The target is a YhcH/YjgK/YiaL family protein from Schaedlerella.

Target sequence: MIIDNLKNFSLYEKMDPLFKAAFDFLRSLEGRDLSEGKYSILNDEVYANLFSYDTMEPEKLKYEYHRKYADIHYIRKGEECIYWSRPGIQQPDDYNAETDVGFLTDICGTAIPVREGDVVVLFPEDVHKPKCIRLDSCRVEKVVIKVRLEE

Starting minibinder sequence: RDILIVPVVIKDGIANITFFILTEKGPLDEIDKMTVPAKPGSTLKARLTYRGREYRADIIFLPNDRFRVIRRN

Nothing here has been measured: all structures and effects on binding are computed predictions.

## Round 1

Next to the starting design, the P7K, I70E, R71Y variant is predicted to bind far better. Binder K7 keeps proline's contact with target Y39 and adds hydrogen bonds to target S35 and the E36 backbone. Binder Y71 trades some of arginine's hydrogen bonds for packing along target S40 to N43, while position 70 still only grazes target N43.

Elsewhere, binder F20 reaches target Y39, and binder R68 loses its salt bridge to target D44. No single mutation can take the credit, and all three carry forward.

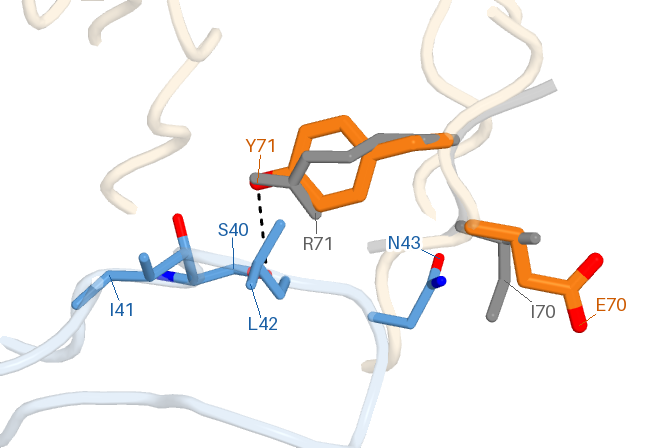
R71Y and I70E beside target S40 to N43, with old side chains gray, new ones orange and target residues blue. Dashes in these pictures mark polar contacts in a single prediction; the discussion ignores those that don't recur across predictions.

## Round 2

If R66H, E70D and Y71F are introduced, the predicted verdict is essentially no change. Binder F71 covers the same stretch as tyrosine without hydrogen bonding to target S40, suggesting that the hydroxyl is dispensable. Binder positions 66 and 70 have little or no contact either way. The running best stays.

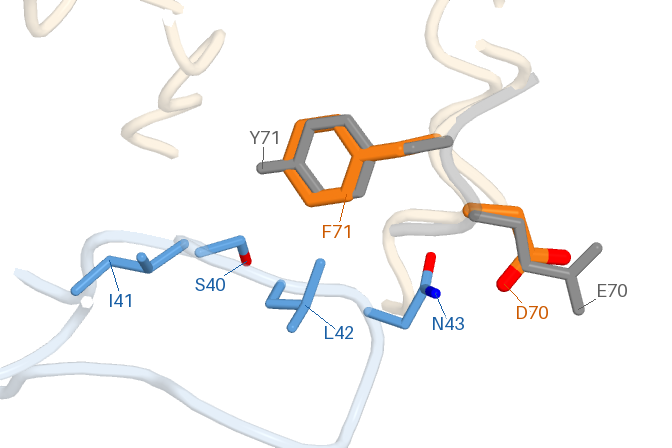
Y71F and E70D with target S40 to N43.

## Round 3

With R3 replacing isoleucine (I3R), plus V6T and I14R, the binder is expected to bind more avidly. Binder R3 rests against target I41, which isoleucine only brushed. Binder T6 keeps the backbone hydrogen bond to target S40, and position 14 stays off the interface. Binder K7 gains packing against target S35, while binder Y71 loses target I41 and a hydrogen bond to the S40 side chain.

Arginine's longer reach may help, but it is not tested alone. All three mutations are kept.

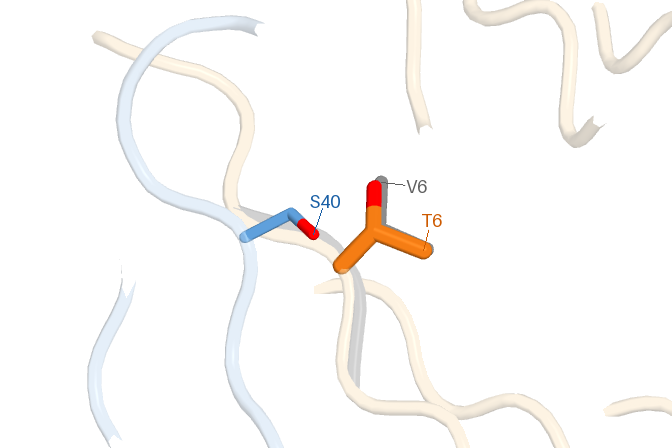
V6T with target S40.

## Round 4

L22D, L28Y, Y71M: probably a far worse binder, by prediction. Binder D22 loses leucine's contact with target D24, plausibly because the two acids repel. Binder Y28 shifts from target L34 to F25 and S28, and binder M71 retains only the backbone hydrogen bond to target N43. The blame cannot be divided, and the set is dropped.

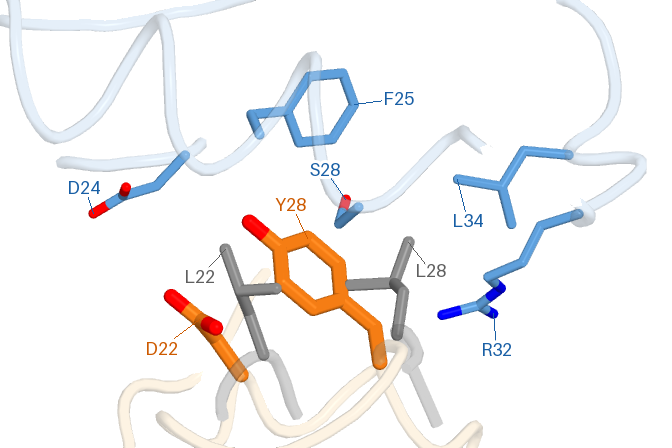
L28Y and L22D with target D24, F25, S28, R32 and L34.

## Round 5

Under V8S and F20I, modelled binding is severely impaired. Binder S8 keeps the backbone pairing with target K38, but binder I20 holds only target Y39, where phenylalanine also reached L34. Binder R3 and I5 also lose target I41 and Y39, respectively.

The ring may be needed to span this patch, and serine's weaker preference for strands could add to the cost. Neither mutation is kept.

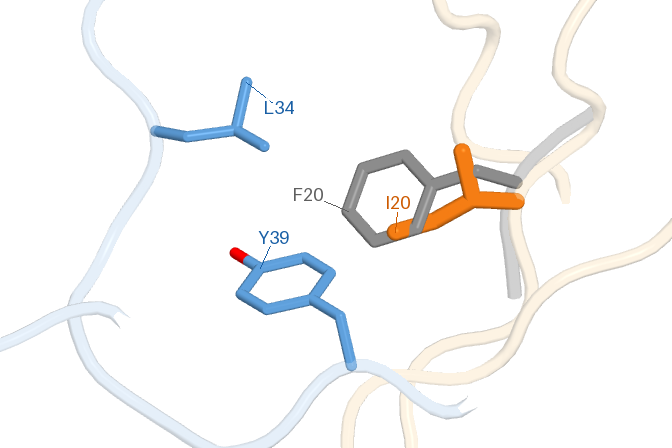
F20I with target L34 and Y39.

## Round 6

P27T with D29E is a predicted gain for binding. A glancing contact with target R32 disappears at binder position 27 and appears at 29. A longer acid near arginine could be electrostatically favorable, but such faint contacts do not really explain the result. Both mutations join the running best.

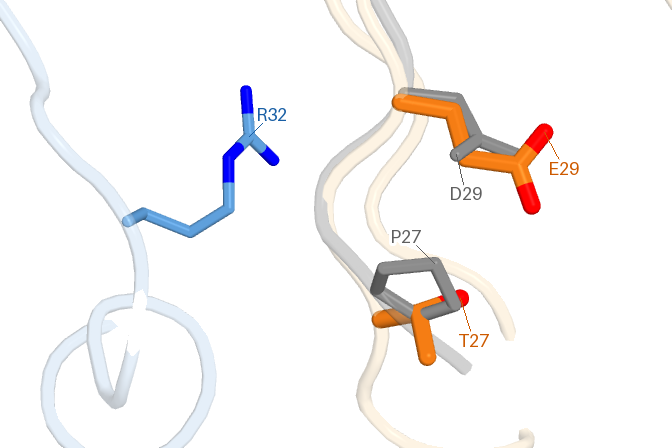
P27T and D29E with target R32.

## Round 7

Next to the running best, the R3Y, V9W, E70V variant is predicted to bind worse. Binder Y3 leaves target I41 for A21, and binder W9 loses valine's light touch on target E36 and G37. Binder position 70 remains marginal. The larger rings seem to offer no useful extra grip, and the variant is discarded.

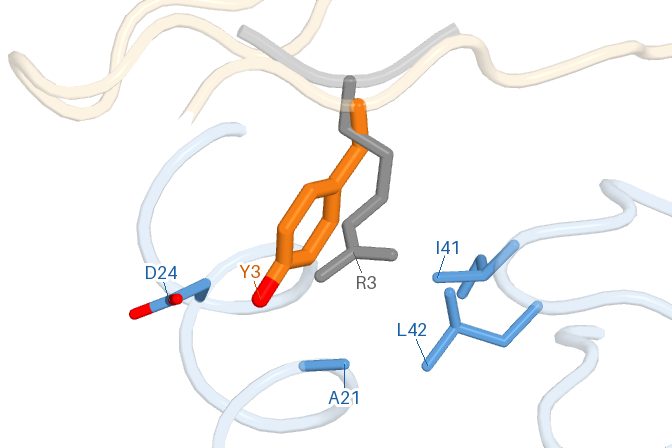
R3Y with target A21, D24, I41 and L42.

## Round 8

If K7D and T49Q go in, the computed verdict is impairment. Binder D7 still meets target Y39 but loses the hydrogen bonds to target S35 and E36. Binder position 49 has no stable contact, so the likelier cause is aspartate, which is short, cannot donate to a backbone carbonyl and brings negative charge near target E36. Both are dropped.

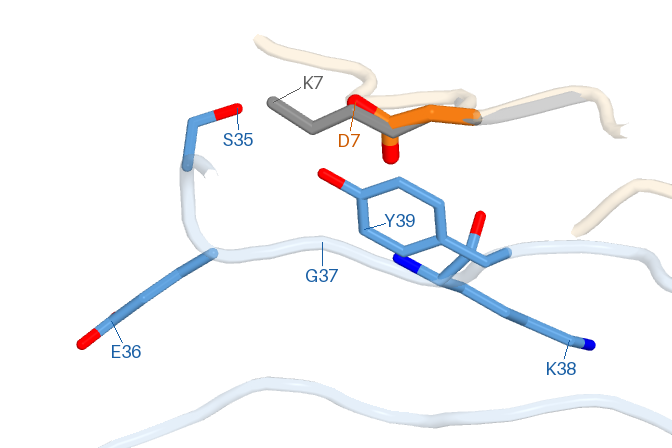
K7D with target S35 to Y39.

## Round 9

With V8E, E29W and Y71A, the binder is expected to bind less avidly. Binder E8 adds a hydrogen bond to target S40, and binder W29 skims target R32 as glutamate did. Binder A71 gives up all of tyrosine's side-chain contacts. Lost packing or the altered charges could outweigh the new bond, and the running best is unchanged.

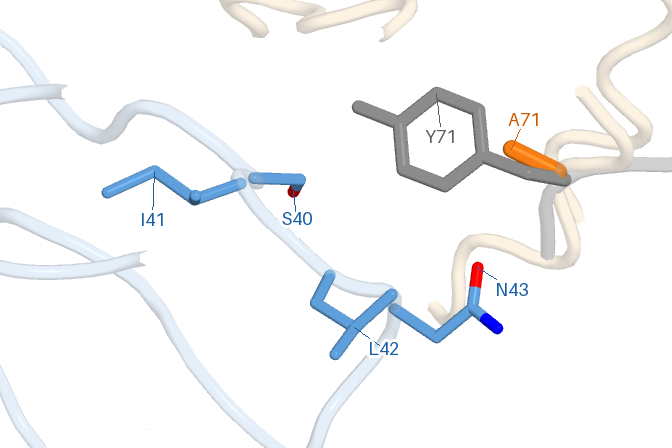
Y71A with target S40 to N43.

## Round 10

K7L, Y71T: probably a neutral change, as modelled. Binder L7 loses lysine's hydrogen bonds but lies against target G37 and Y39. Binder T71 keeps only the backbone bond to target N43.

Leucine's packing or threonine's liking for strands may compensate. Either way, losing the tyrosine ring does not always appear costly, which cautions against blaming it alone for rounds 4 and 9. The running best retains K7 and Y71.

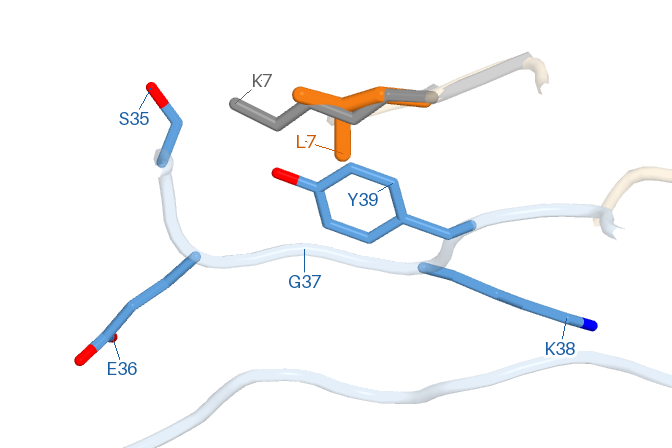
K7L with target S35 to Y39.

## Round 11

Under E29V and V69F, predicted binding is impaired. Binder F69 keeps target S40 and adds contact with target N43 and a backbone hydrogen bond to D44. However, binder Y71 loses its bond to the target S40 backbone, and binder V29 loses touch with target R32. Crowding by the new ring or removal of the acid might be responsible. Neither is kept.

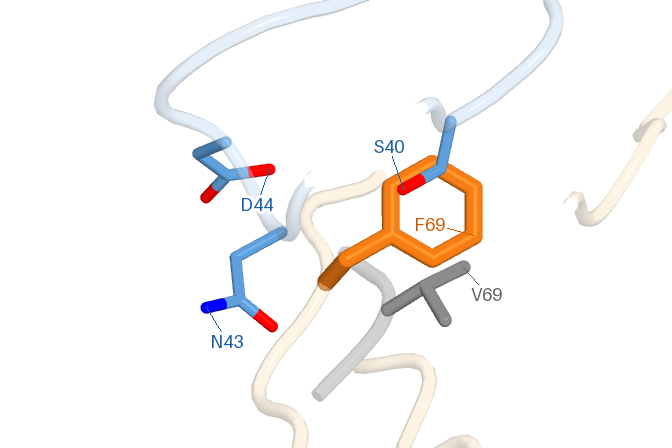
V69F with target S40, N43 and D44.

## Round 12

L28R with Y71D is a computed loss for binding. Binder R28 still meets target L34 and bonds to the target S28 backbone, but the backbone hydrogen bond to target R32 is gone. Binder D71 sheds the ring's contacts. The new charges may also sit poorly near target R32 and D44, respectively. The pair is rejected.

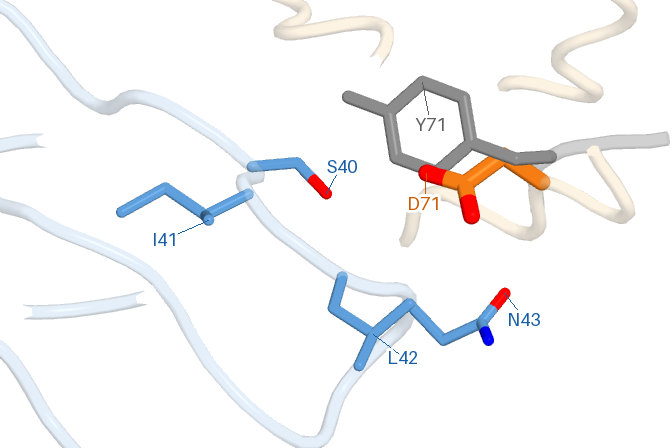
Y71D with target S40 to N43.

## Round 13

Next to the running best, the V8Y, V9G, F67W variant is predicted to bind worse. Binder Y8 and W67 keep their predecessors' contacts with target K38, while binder G9 loses only faint ones with target E36 and G37. The contacts explain little, though glycine may loosen the strand. Nothing carries forward.

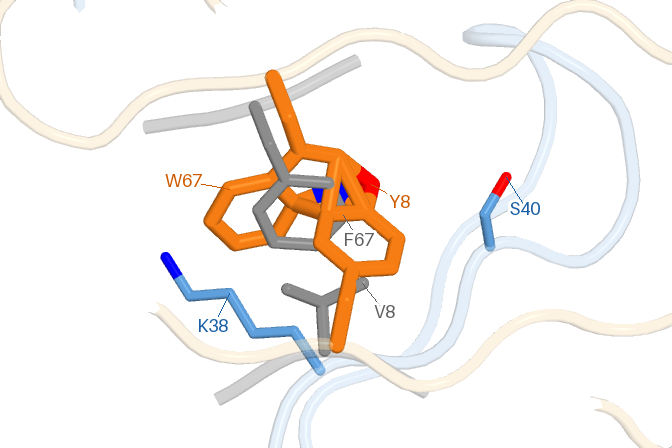
F67W and V8Y with target K38 and S40.

## Round 14

If K7Q, K39S and V69I are introduced, the predicted verdict is impairment. Binder Q7 preserves the hydrogen bonds to target S35 and E36 and adds one to target Y39, but loses packing against S35. Binder I69 meets target S40 as valine did, and binder position 39 stays off the interface. Removing positive charge might matter, but the contacts give no clear answer. The running best stands.

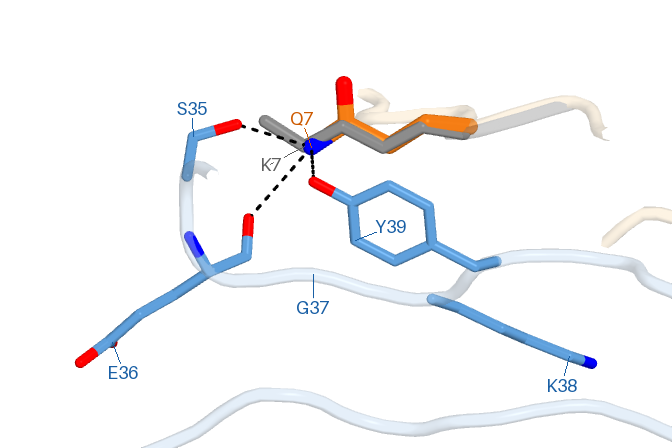
K7Q with target S35 to Y39.

## Round 15

With R3M, K7N and V8Y, the binder is expected to bind far less avidly. Binder M3 loses target I41 and only brushes A21. Binder N7 stays against target Y39 but bonds to the K38 backbone instead of S35 and E36, perhaps for lack of reach. Binder Y8 keeps its backbone pairing. Several changes along one strand may add up, and all are dropped.

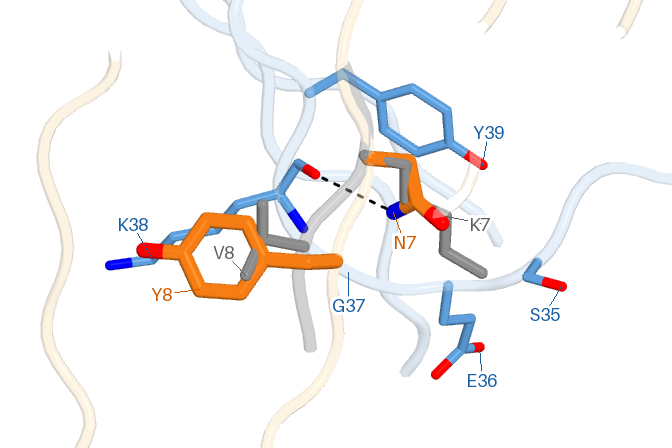
K7N and V8Y with target S35 to Y39.

## Round 16

I5V, F20L, Y71F: probably a worse binder, by prediction. Binder V5 and L20 both keep target Y39 but lose target I41 and L34, respectively. Binder F71 still lies along target S40 to N43 and was tolerated in round 2, so suspicion falls on the two smaller hydrophobic side chains. The set is not kept.

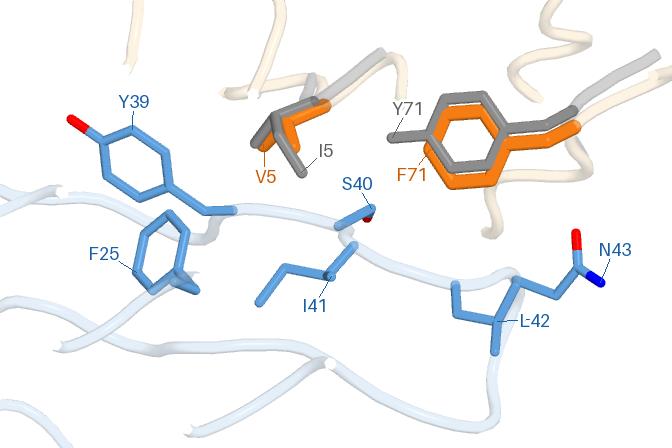
Y71F and I5V with target F25 and Y39 to N43.

## Round 17

Under L4Q and K7R, modelled binding is roughly preserved. Binder R7 keeps lysine's packing and its bond to the target E36 backbone, though not the bond to target S35. Binder position 4 remains peripheral. Binder R3 and Y71 lose some packing without evident cost. Arginine looks like a workable substitute, but the running best stays.

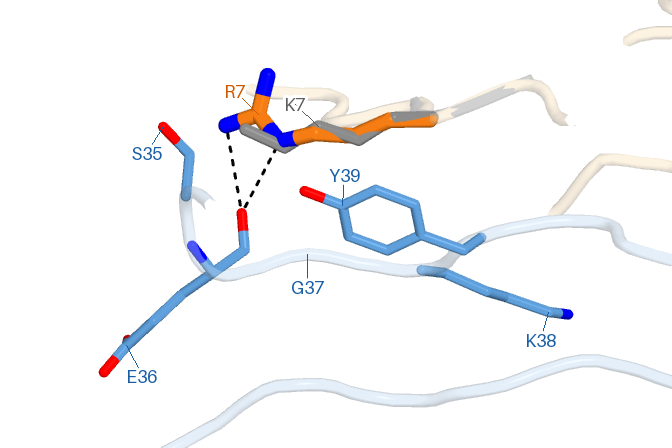
K7R with target S35 to Y39.

## The final design

The overall best comes from round 6 and is predicted to bind far better than the start. It carries I3R, V6T, P7K, I14R, P27T, D29E, I70E and R71Y.

Final sequence: RDRLITKVVIKDGRANITFFILTEKGTLEEIDKMTVPAKPGSTLKARLTYRGREYRADIIFLPNDRFRVEYRN

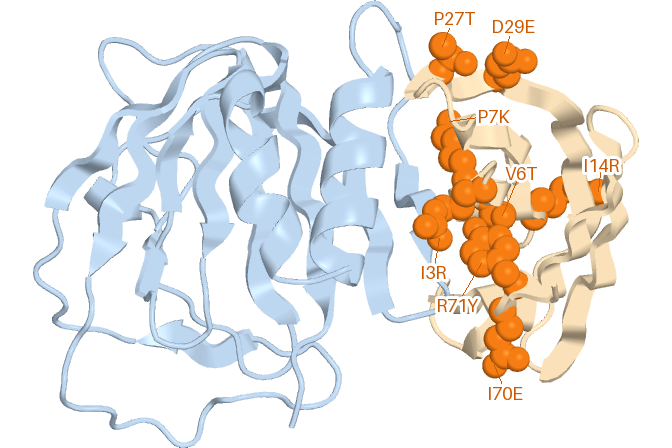
The final complex, with the target pale blue, the binder pale orange and side chains that differ from the start as orange spheres.

The predictions favor a binder that pairs with the target's strand, through backbone hydrogen bonds from binder T6 and V8 to target S40 and K38. Further backbone bonds link binder L28 to target R32 and binder Y71 to target N43. Around these, they favor hydrophobic side chains large enough to bridge residues: binder F20 across target L34 and Y39, and binder I5 across target Y39 and I41. Binder R3, L22, F67 and V69 complete the packing.

At binder position 7, the predictions favor lysine or arginine reaching target S35 and E36, and at 71, tyrosine or phenylalanine, although the L7 and T71 pair does about as well. Sets that shrink binder 5 or 20, replace valine at 8, 9 or 69, put acids at 7, 22 or 71, or put amides at 7 are all predicted to bind worse. Since those mutations always come with others, treat each as a warning rather than an established cause.